Scientist: The target is an Activator of Hsp90 ATPase homologue 1/2-like C-terminal domain-containing protein from Bacillaceae.

Target sequence: MGSNIHIEKHYNHSMKKVWFALTNRAALEKWFTKHNLHSNMDELEPGDTFTFISTPKRSWDGMMHCEIKEINRPHKLVYTFGGDAFKKKPSVVTWTLIEEEAGTTLKLDHSGFEGLQGFFLRFLLKSGWKKALNSNEFIEAMTMS

Starting binder: QSKKDELKELAKMAKELAEDQGIDKKVLELVVEFYEALIDGDDSVEKIFEKVKDDEEAKELLLDVAEMVEEEEEEQ

Predicted complex (target, then binder):
Amino acid sequence: MGSNIHIEKHYNHSMKKVWFALTNRAALEKWFTKHNLHSNMDELEPGDTFTFISTPKRSWDGMMHCEIKEINRPHKLVYTFGGDAFKKKPSVVTWTLIEEEAGTTLKLDHSGFEGLQGFFLRFLLKSGWKKALNSNEFIEAMTMS
Amino acid sequence: QSKKDELKELAKMAKELAEDQGIDKKVLELVVEFYEALIDGDDSVEKIFEKVKDDEEAKELLLDVAEMVEEEEEEQ
């Protein structure tokens, strides 16, 4: 029974605008972190890799290595989420967008946390995802044109 | 014993990351203390749980720790 991250949030924006905020390379640097993407995430194919780049720490190089596993534009995006902090196996991030009569529901499912290391990572990442999804930077990205 | 060493390394990493996210380090300290008490079979387990009895999120975290420790003991 997974100690997975599950976050669901409604936004008063179209699914296209929420998808843009989620996948646009410039927006990602504002609401999430720096990265080495050469194109927007929704321009990638399953098997393509990229890296999120955070501030290095004494015990972590700041790198989160990712591989696209599935893209169903503009409804679903799945990528692995790994690096030094995920010593055994990378975790899996799943974004699902659901069109509502007014606005869009965004679901985040982040799974694959195992053992003691996974427990601490889940705790930290859940906090980080909540902060990001409630941030002004994420909401403002939905109105970029 | 090697589990305690792993705990110390992971707690150190978690505290470094918690600073960037504004997370209350006291919760992380309680998690570490609780895990160690469970491994040792220490009576302090009940005292630690009492400290968070009015904090539903912290209670959930400590219960998750207990489940994890139980699973790890079965793997030995």
């Amino acid at each position: 029974m997974g100690s997975n991250i599950h976050i669901e949030k409604h936004y008063n924006h179209s699914m296209k605008k929420v998808w843009f905020a989620l996948t646009n390379r410039a927006a990602l640097e504002k609401w999430f972190t720096k990265h080495n993407l050469h194109s927007n995430m929704d321009e990638l194919e399953p098997g393509d890799t990229f890296t999120f780049i955070s501030t290095p720490k004494r015990s972590w190089d700041g790198m989160m290595h990712c591989e696209i596993k599935e893209i169903n534009r503009p409804h679903k995006l799945v990528y692995t989420f790994g690096g030094d902090a995920f010593k055994k196996k990378p975790s899996v991030v799943t974004w699902t967008l659901i069109e509502e009569e007014a606005g869009t529901t965004l679901k985040l499912d982040h799974s694959g946390f195992e053992g003691l290391q996974g427990f601490f990572l889940r705790f930290l990442l859940k906090s980080g995802w909540k902060k990001a999804l409630n941030s002004n930077e994420f909401i403002e990205a939905m109105t970029m044109s | 014993q090697s589990k305690k060493d792993e705990l110390k390394e992971l707690a150190k990493m978690a505290k470094e990351l918690a600073e960037d996210q504004g997370i209350d380090k006291k919760v992380l300290e309680l998690v570490v203390e609780f895990y160690e008490a469970l491994i040792d079979g220490d009576d302090s387990v009940e005292k630690i749980f009492e400290k968070v009895k009015d904090d539903e999120e912290a209670k959930e975290l400590l219960l998750d720790v207990a489940e994890m420790v139980e699973e790890e003991e079965e793997e030995q």

Colleague: Every structure and binding outcome here is a computed prediction, with nothing measured in an assay.

Scientist: What happens with lysine in place of the binder's Val32 and leucine in place of Glu72?

Colleague: Val32 grazes the target's Phe120, and Glu72 its Leu116. The pair is predicted to impair binding, so the starting design remains the parent sequence. The variant has no reliable pose. A charge near Phe120 may be unwelcome, but neither edit can be singled out.

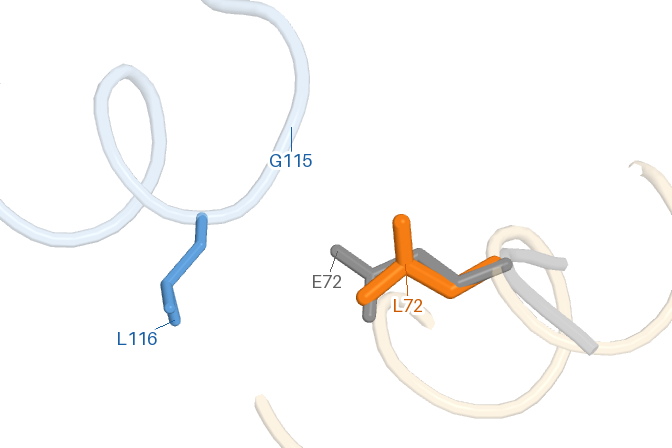
Leucine in place of Glu72, laid onto the earlier pose near Gly115 and Leu116, with the old side chain gray, the new one orange and target residues blue. These views use one predicted model apiece and draw its polar contacts as dashes; the text counts only contacts that most of the models share.

Scientist: And tryptophan in place of Met13, with proline in place of Lys25?

Colleague: Met13, in the binder's first helix, rests on the target's Ser59, while Lys25, in the second, has no lasting contact. This round is expected to enhance affinity greatly, and both edits enter the parent sequence. Trp13 reaches the target's Ala85, Gln117 and Leu121, plausibly burying more nonpolar surface. Pro25 makes no lasting contact but could steady the start of its helix, so the credit stays with the pair.

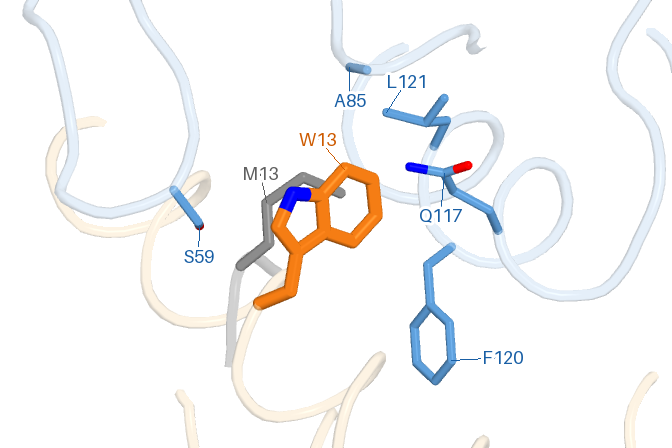
Tryptophan in place of Met13, with target residues Ser59, Ala85, Gln117, Phe120 and Leu121.

Scientist: What about valine in place of Ile23, in the loop between those helices?

Colleague: Ile23 lies against the target's Phe123, Leu124 and Ser127. The edit is predicted to be beneficial and is kept. Val23 retains Phe123 and Leu124. The binder's Gln21 now meets Leu124 and hydrogen-bonds through its backbone to Ser127, while its Glu16 bonds to the backbone of the target's Ser59. The smaller side chain may let these neighbors settle closer.

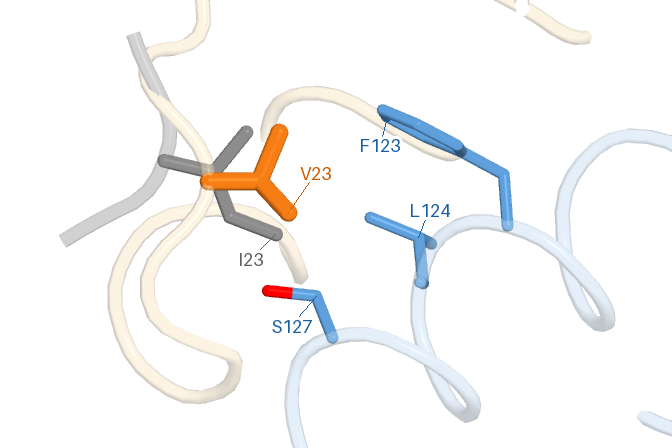
Valine in place of Ile23, with target residues Phe123, Leu124 and Ser127.

Scientist: Suppose the fourth helix gets phenylalanine in place of Met68 and lysine in place of Glu75.

Colleague: Met68 touches the target's Met1 and Leu116, and Glu75 has no regular partner. The predicted effect is neutral, so neither is adopted. Phe68 sits on the target's Gly115, Leu116 and Phe119, and Lys75 brushes Met1, but the binder's Lys3 loses Leu116. Gains and losses may cancel.

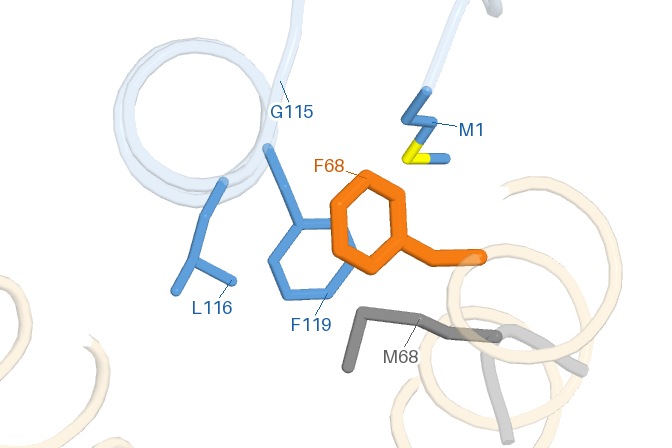
Phenylalanine in place of Met68, with target residues Met1, Gly115, Leu116 and Phe119.

Scientist: How does the first helix take aspartate in place of Leu7 and tyrosine in place of Ala18?

Colleague: Leu7 covers the target's Leu116 and Phe120, and Ala18 just reaches Leu124. Together the edits are predicted to be harmful, and they are dropped. The pose shifts, with Tyr18 meeting Phe120, Phe123 and Leu124 and hydrogen-bonding to the Phe120 backbone. Asp7 loses its hold on the target, and the binder's Lys3 and Glu6 leave Leu116. Aspartate probably suits that greasy patch poorly, though the tyrosine could also be displacing the helix.

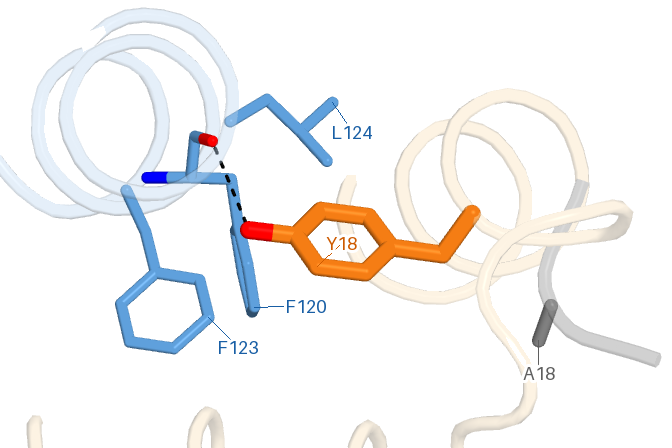
Tyrosine in place of Ala18, with the old binder laid onto the new pose beside target residues Phe120, Phe123 and Leu124.

Scientist: What does glycine in place of Asp64 do?

Colleague: Asp64, in the fourth helix, leans on the target's Phe119. This edit is predicted to improve binding and joins the parent sequence. Gly64 hardly reaches the ring, so added contact is not the explanation. Removing a carboxylate from beside a nonpolar surface may outweigh glycine's usual cost in a helix.

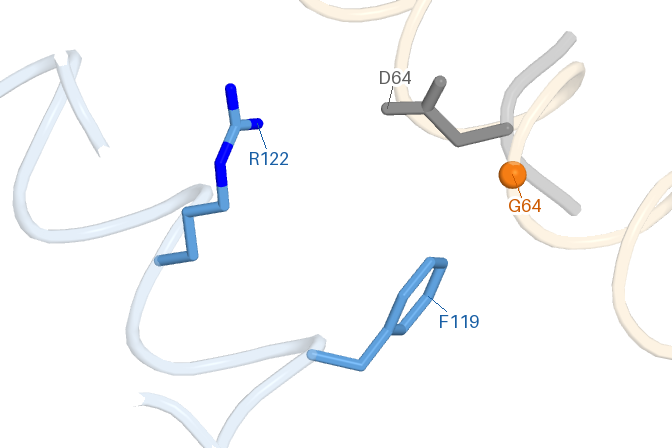
Glycine in place of Asp64, with target residues Phe119 and Arg122.

Scientist: Now phenylalanine in place of Met68, on its own?

Colleague: In this parent sequence Met68 touches the target's Leu116. The edit is predicted to be strongly deleterious, so methionine stays. Phe68 touches Leu116 too, leaving the drop unexplained by contacts. The earlier neutral round had Asp64 and Lys75, so the ring's effect may depend on its surroundings.

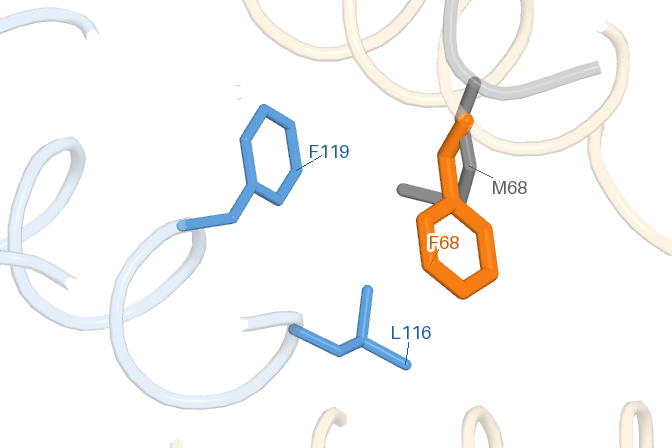
Phenylalanine in place of Met68, with target residues Leu116 and Phe119.

Scientist: And that same edit together with leucine in place of Glu57?

Colleague: Glu57, also in the fourth helix, forms salt bridges with the target's Lys126 and Lys130, while Met68 lies on Leu116. The combination is expected to reduce affinity sharply and is discarded. Leu57 trades the bridges for contact with the target's Phe123 and Ser127, and Phe68 meets Met1 and Leu116. Losing the charge pairing could hurt, but Phe68 alone already brings a large predicted loss.

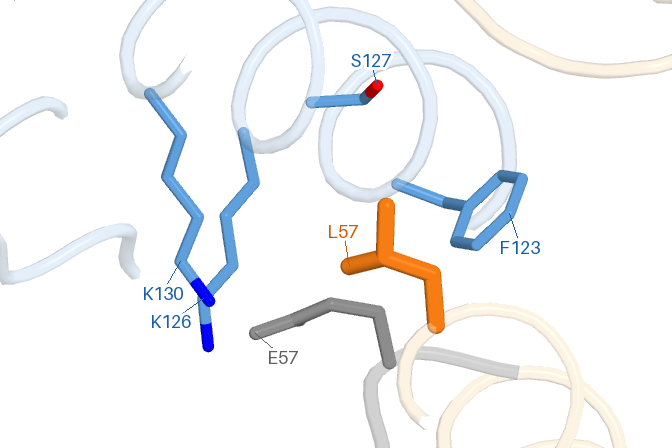
Leucine in place of Glu57, with target residues Phe123, Lys126, Ser127 and Lys130.

Scientist: What comes of tryptophan in place of Ala18 and leucine in place of Gln21?

Colleague: Ala18 skims the target's Leu124. Gln21 lies against Leu124 and Gly128, its backbone hydrogen-bonding to Ser127 and Gly128. These edits are predicted to be very harmful, and the parent sequence stands. No dependable pose emerges. Both rounds with a large ring at 18 fare poorly, which suggests crowding, although each includes another edit.

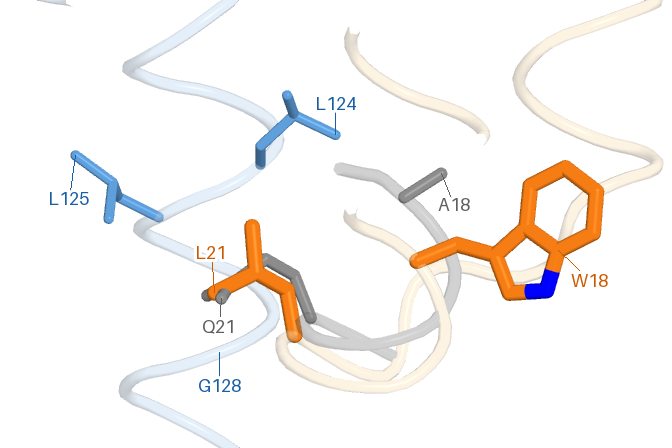
Leucine in place of Gln21 and tryptophan in place of Ala18, with target residues Leu124, Leu125 and Gly128.

Scientist: How about lysine in place of Glu16?

Colleague: Glu16 hydrogen-bonds to the target's Ser59, including its backbone. Reversing the charge is predicted to impair binding severely, so glutamate is retained. The variant cannot be placed on the target with confidence. Lysine likely fails to replace a hydrogen-bond acceptor, and it may be repelled by the target's Lys57 and Arg58.

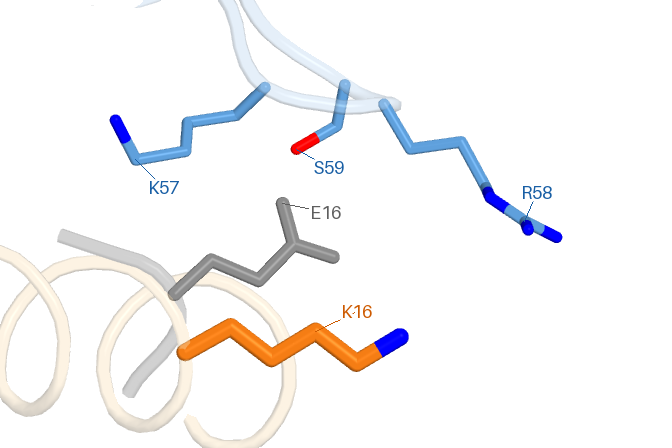
Lysine in place of Glu16, with target residues Lys57, Arg58 and Ser59.

Scientist: What if the second helix has alanine in place of Leu28?

Colleague: Leu28 spans the target's Phe120 and Phe123. A large reduction in affinity is expected, and the edit is set aside. Ala28 reaches only Phe120, and the binder's Leu7 loses Leu116 and Phe120. Despite new contacts elsewhere, alanine seems too short to fill the space between the rings.

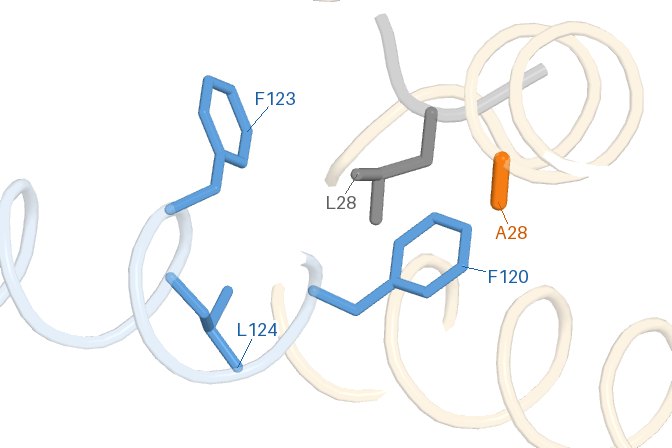
Alanine in place of Leu28, with target residues Phe120, Phe123 and Leu124.

Scientist: And phenylalanine in place of Gln21?

Colleague: Gln21 has those contacts with the target's Leu124, Ser127 and Gly128. The edit is predicted to be harmless but no better, so glutamine stays. Phe21 lies on Leu124 and Leu125 and keeps the backbone bond to Ser127, while losing Gly128. Nonpolar contact may compensate. This tolerance also casts more suspicion on Trp18 in the earlier pair.

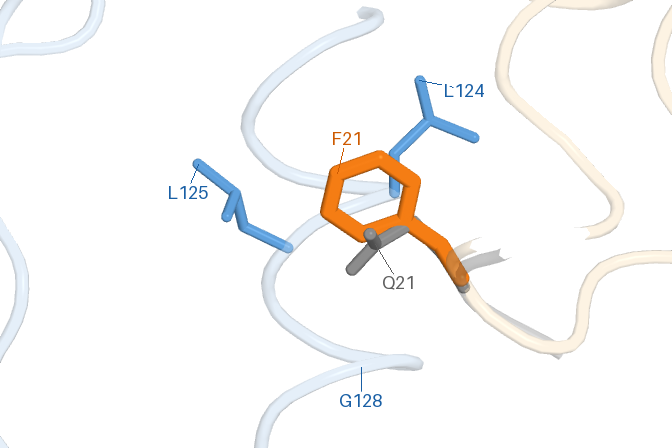
Phenylalanine in place of Gln21, with target residues Leu124, Leu125 and Gly128.

Scientist: What does lysine in place of Glu75 do by itself?

Colleague: Glu75, near the binder's C-terminus, has no persistent target contact. The edit is predicted to be neutral and is not carried forward. Lys75 has none either, so charge probably matters little there.

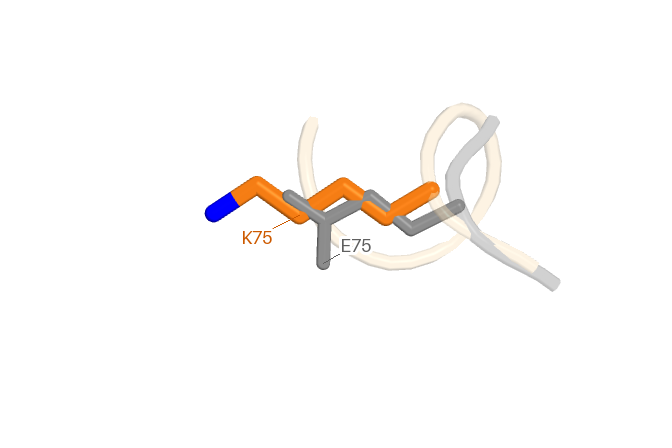
Lysine in place of Glu75, with no target residue close enough to draw.

Scientist: Take valine in place of Leu10 and isoleucine in place of Leu28.

Colleague: Leu10, in the first helix, touches the target's Leu116, Gln117 and Phe120, and Leu28 bridges Phe120 and Phe123. The pair is predicted to be deleterious and is rejected. Val10 keeps the same partners, but Ile28 loses Phe123, as alanine does, and the binder's Ala11 leaves Phe120. Leucine's shape may be what reaches both rings.

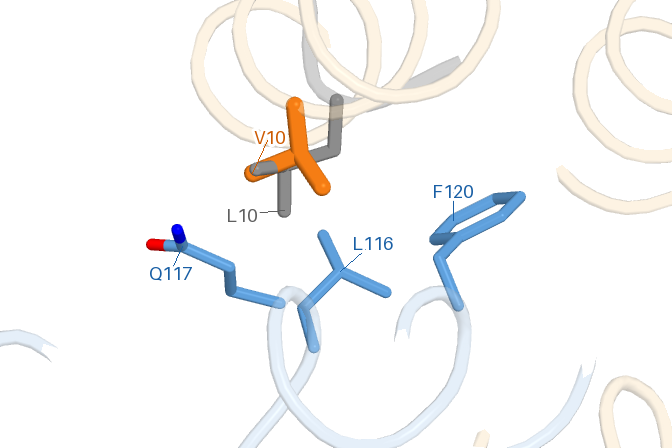
Valine in place of Leu10, with target residues Leu116, Gln117 and Phe120.

Scientist: And valine in place of both Leu7 and Leu10?

Colleague: Both leucines touch the target's Leu116 and Phe120, and Leu10 also meets Gln117. Affinity is expected to stay about the same, so the parent sequence is unchanged. Val7 keeps only Leu116, while Val10 holds its partners. Smaller nonpolar residues seem adequate here, which points toward Ile28 as the previous round's problem.

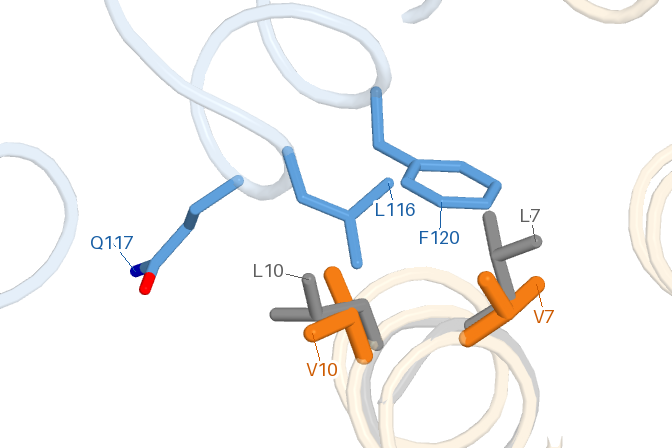
Valine in place of Leu7 and Leu10, with target residues Leu116, Gln117 and Phe120.

Scientist: What about valine in place of Leu10 with proline in place of Gly64?

Colleague: Leu10 has those same partners, and Gly64 only grazes the target's Phe119. This round is predicted to impair binding greatly, and neither edit survives. Val10 keeps its contacts and Pro64 rests on Phe119, but the binder's Glu57 loses its salt bridge to the target's Lys130. Proline is the likelier cause, since it lacks the backbone hydrogen needed in mid-helix.

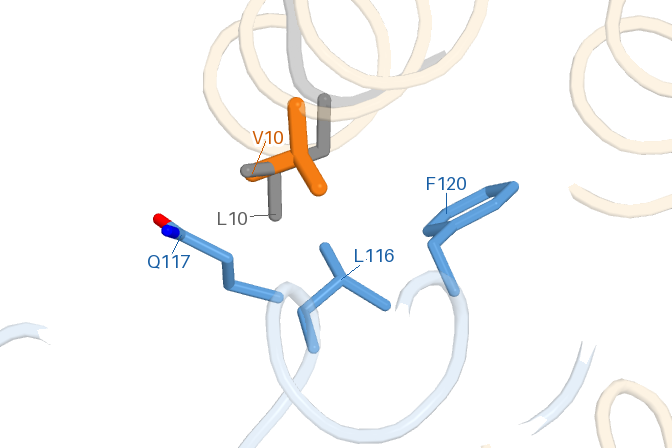
Valine in place of Leu10, with target residues Leu116, Gln117 and Phe120.

Scientist: And methionine in place of Trp13 with aspartate in place of Gly64?

Colleague: Trp13 contacts the target's Ala85, Gln117 and Leu121, and Gly64 brushes Phe119. Restoring these starting residues is predicted to be harmful, so the parent sequence holds. Met13 returns to the target's Ser59, and Asp64 meets Phe119 and forms a salt bridge with Arg122. That bridge apparently cannot make up for the losses, though the round does not separate the edits.

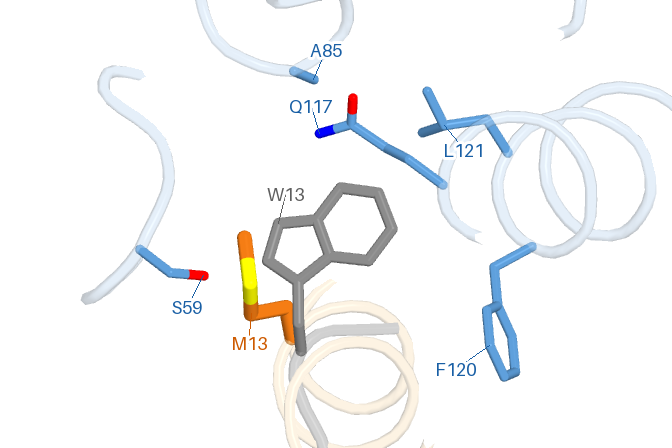
Methionine in place of Trp13, with target residues Ser59, Ala85, Gln117, Phe120 and Leu121.

Scientist: Which design comes out best overall?

Colleague: The one with Trp13, Val23, Pro25 and Gly64. It is predicted to bind far better than the starting design, with a confidently modelled interface.

Final binder: QSKKDELKELAKWAKELAEDQGVDPKVLELVVEFYEALIDGDDSVEKIFEKVKDDEEAKELLLGVAEMVEEEEEEQ

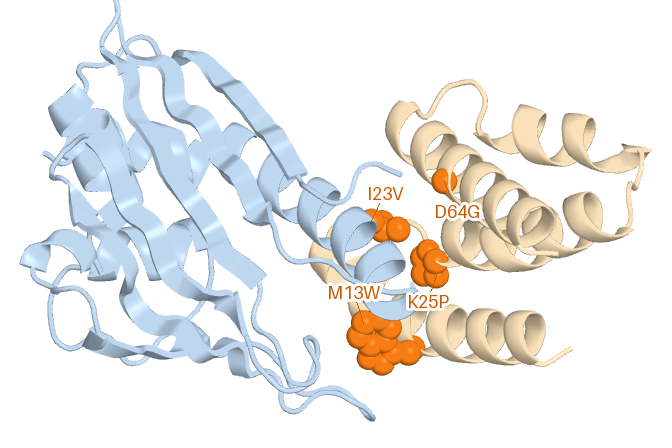
The final complex, with the target pale blue, the binder pale orange and side chains that differ from the start as orange spheres.

Scientist: So what does this target want from a binder?

Colleague: The predictions favor nonpolar cover for the target's helical face at Leu116, Phe119, Phe120, Phe123 and Leu124. On the binder, that means leucine at 28, valine at 23, leucine or valine at 7 and 10, and methionine at 68, supported by Leu17, Leu61 and Val65. Tryptophan at 13, introduced alongside Pro25, extends the cover to the target's Ala85 and Leu121, and glycine is preferred at 64.

Around that patch, they favor acidic binder residues, most clearly Glu16 by the target's Ser59. The binder's Asp20, Glu57 and Glu60 also pair with basic target residues, though none is tested alone. Binder position 21 accepts glutamine or phenylalanine, and 75 either charge.

They disfavor lysine at 16, alanine and probably isoleucine at 28, and phenylalanine at 68 in the Gly64 design. On weaker evidence from paired edits, they also argue against proline at 64, large rings at 18 and aspartate at 7.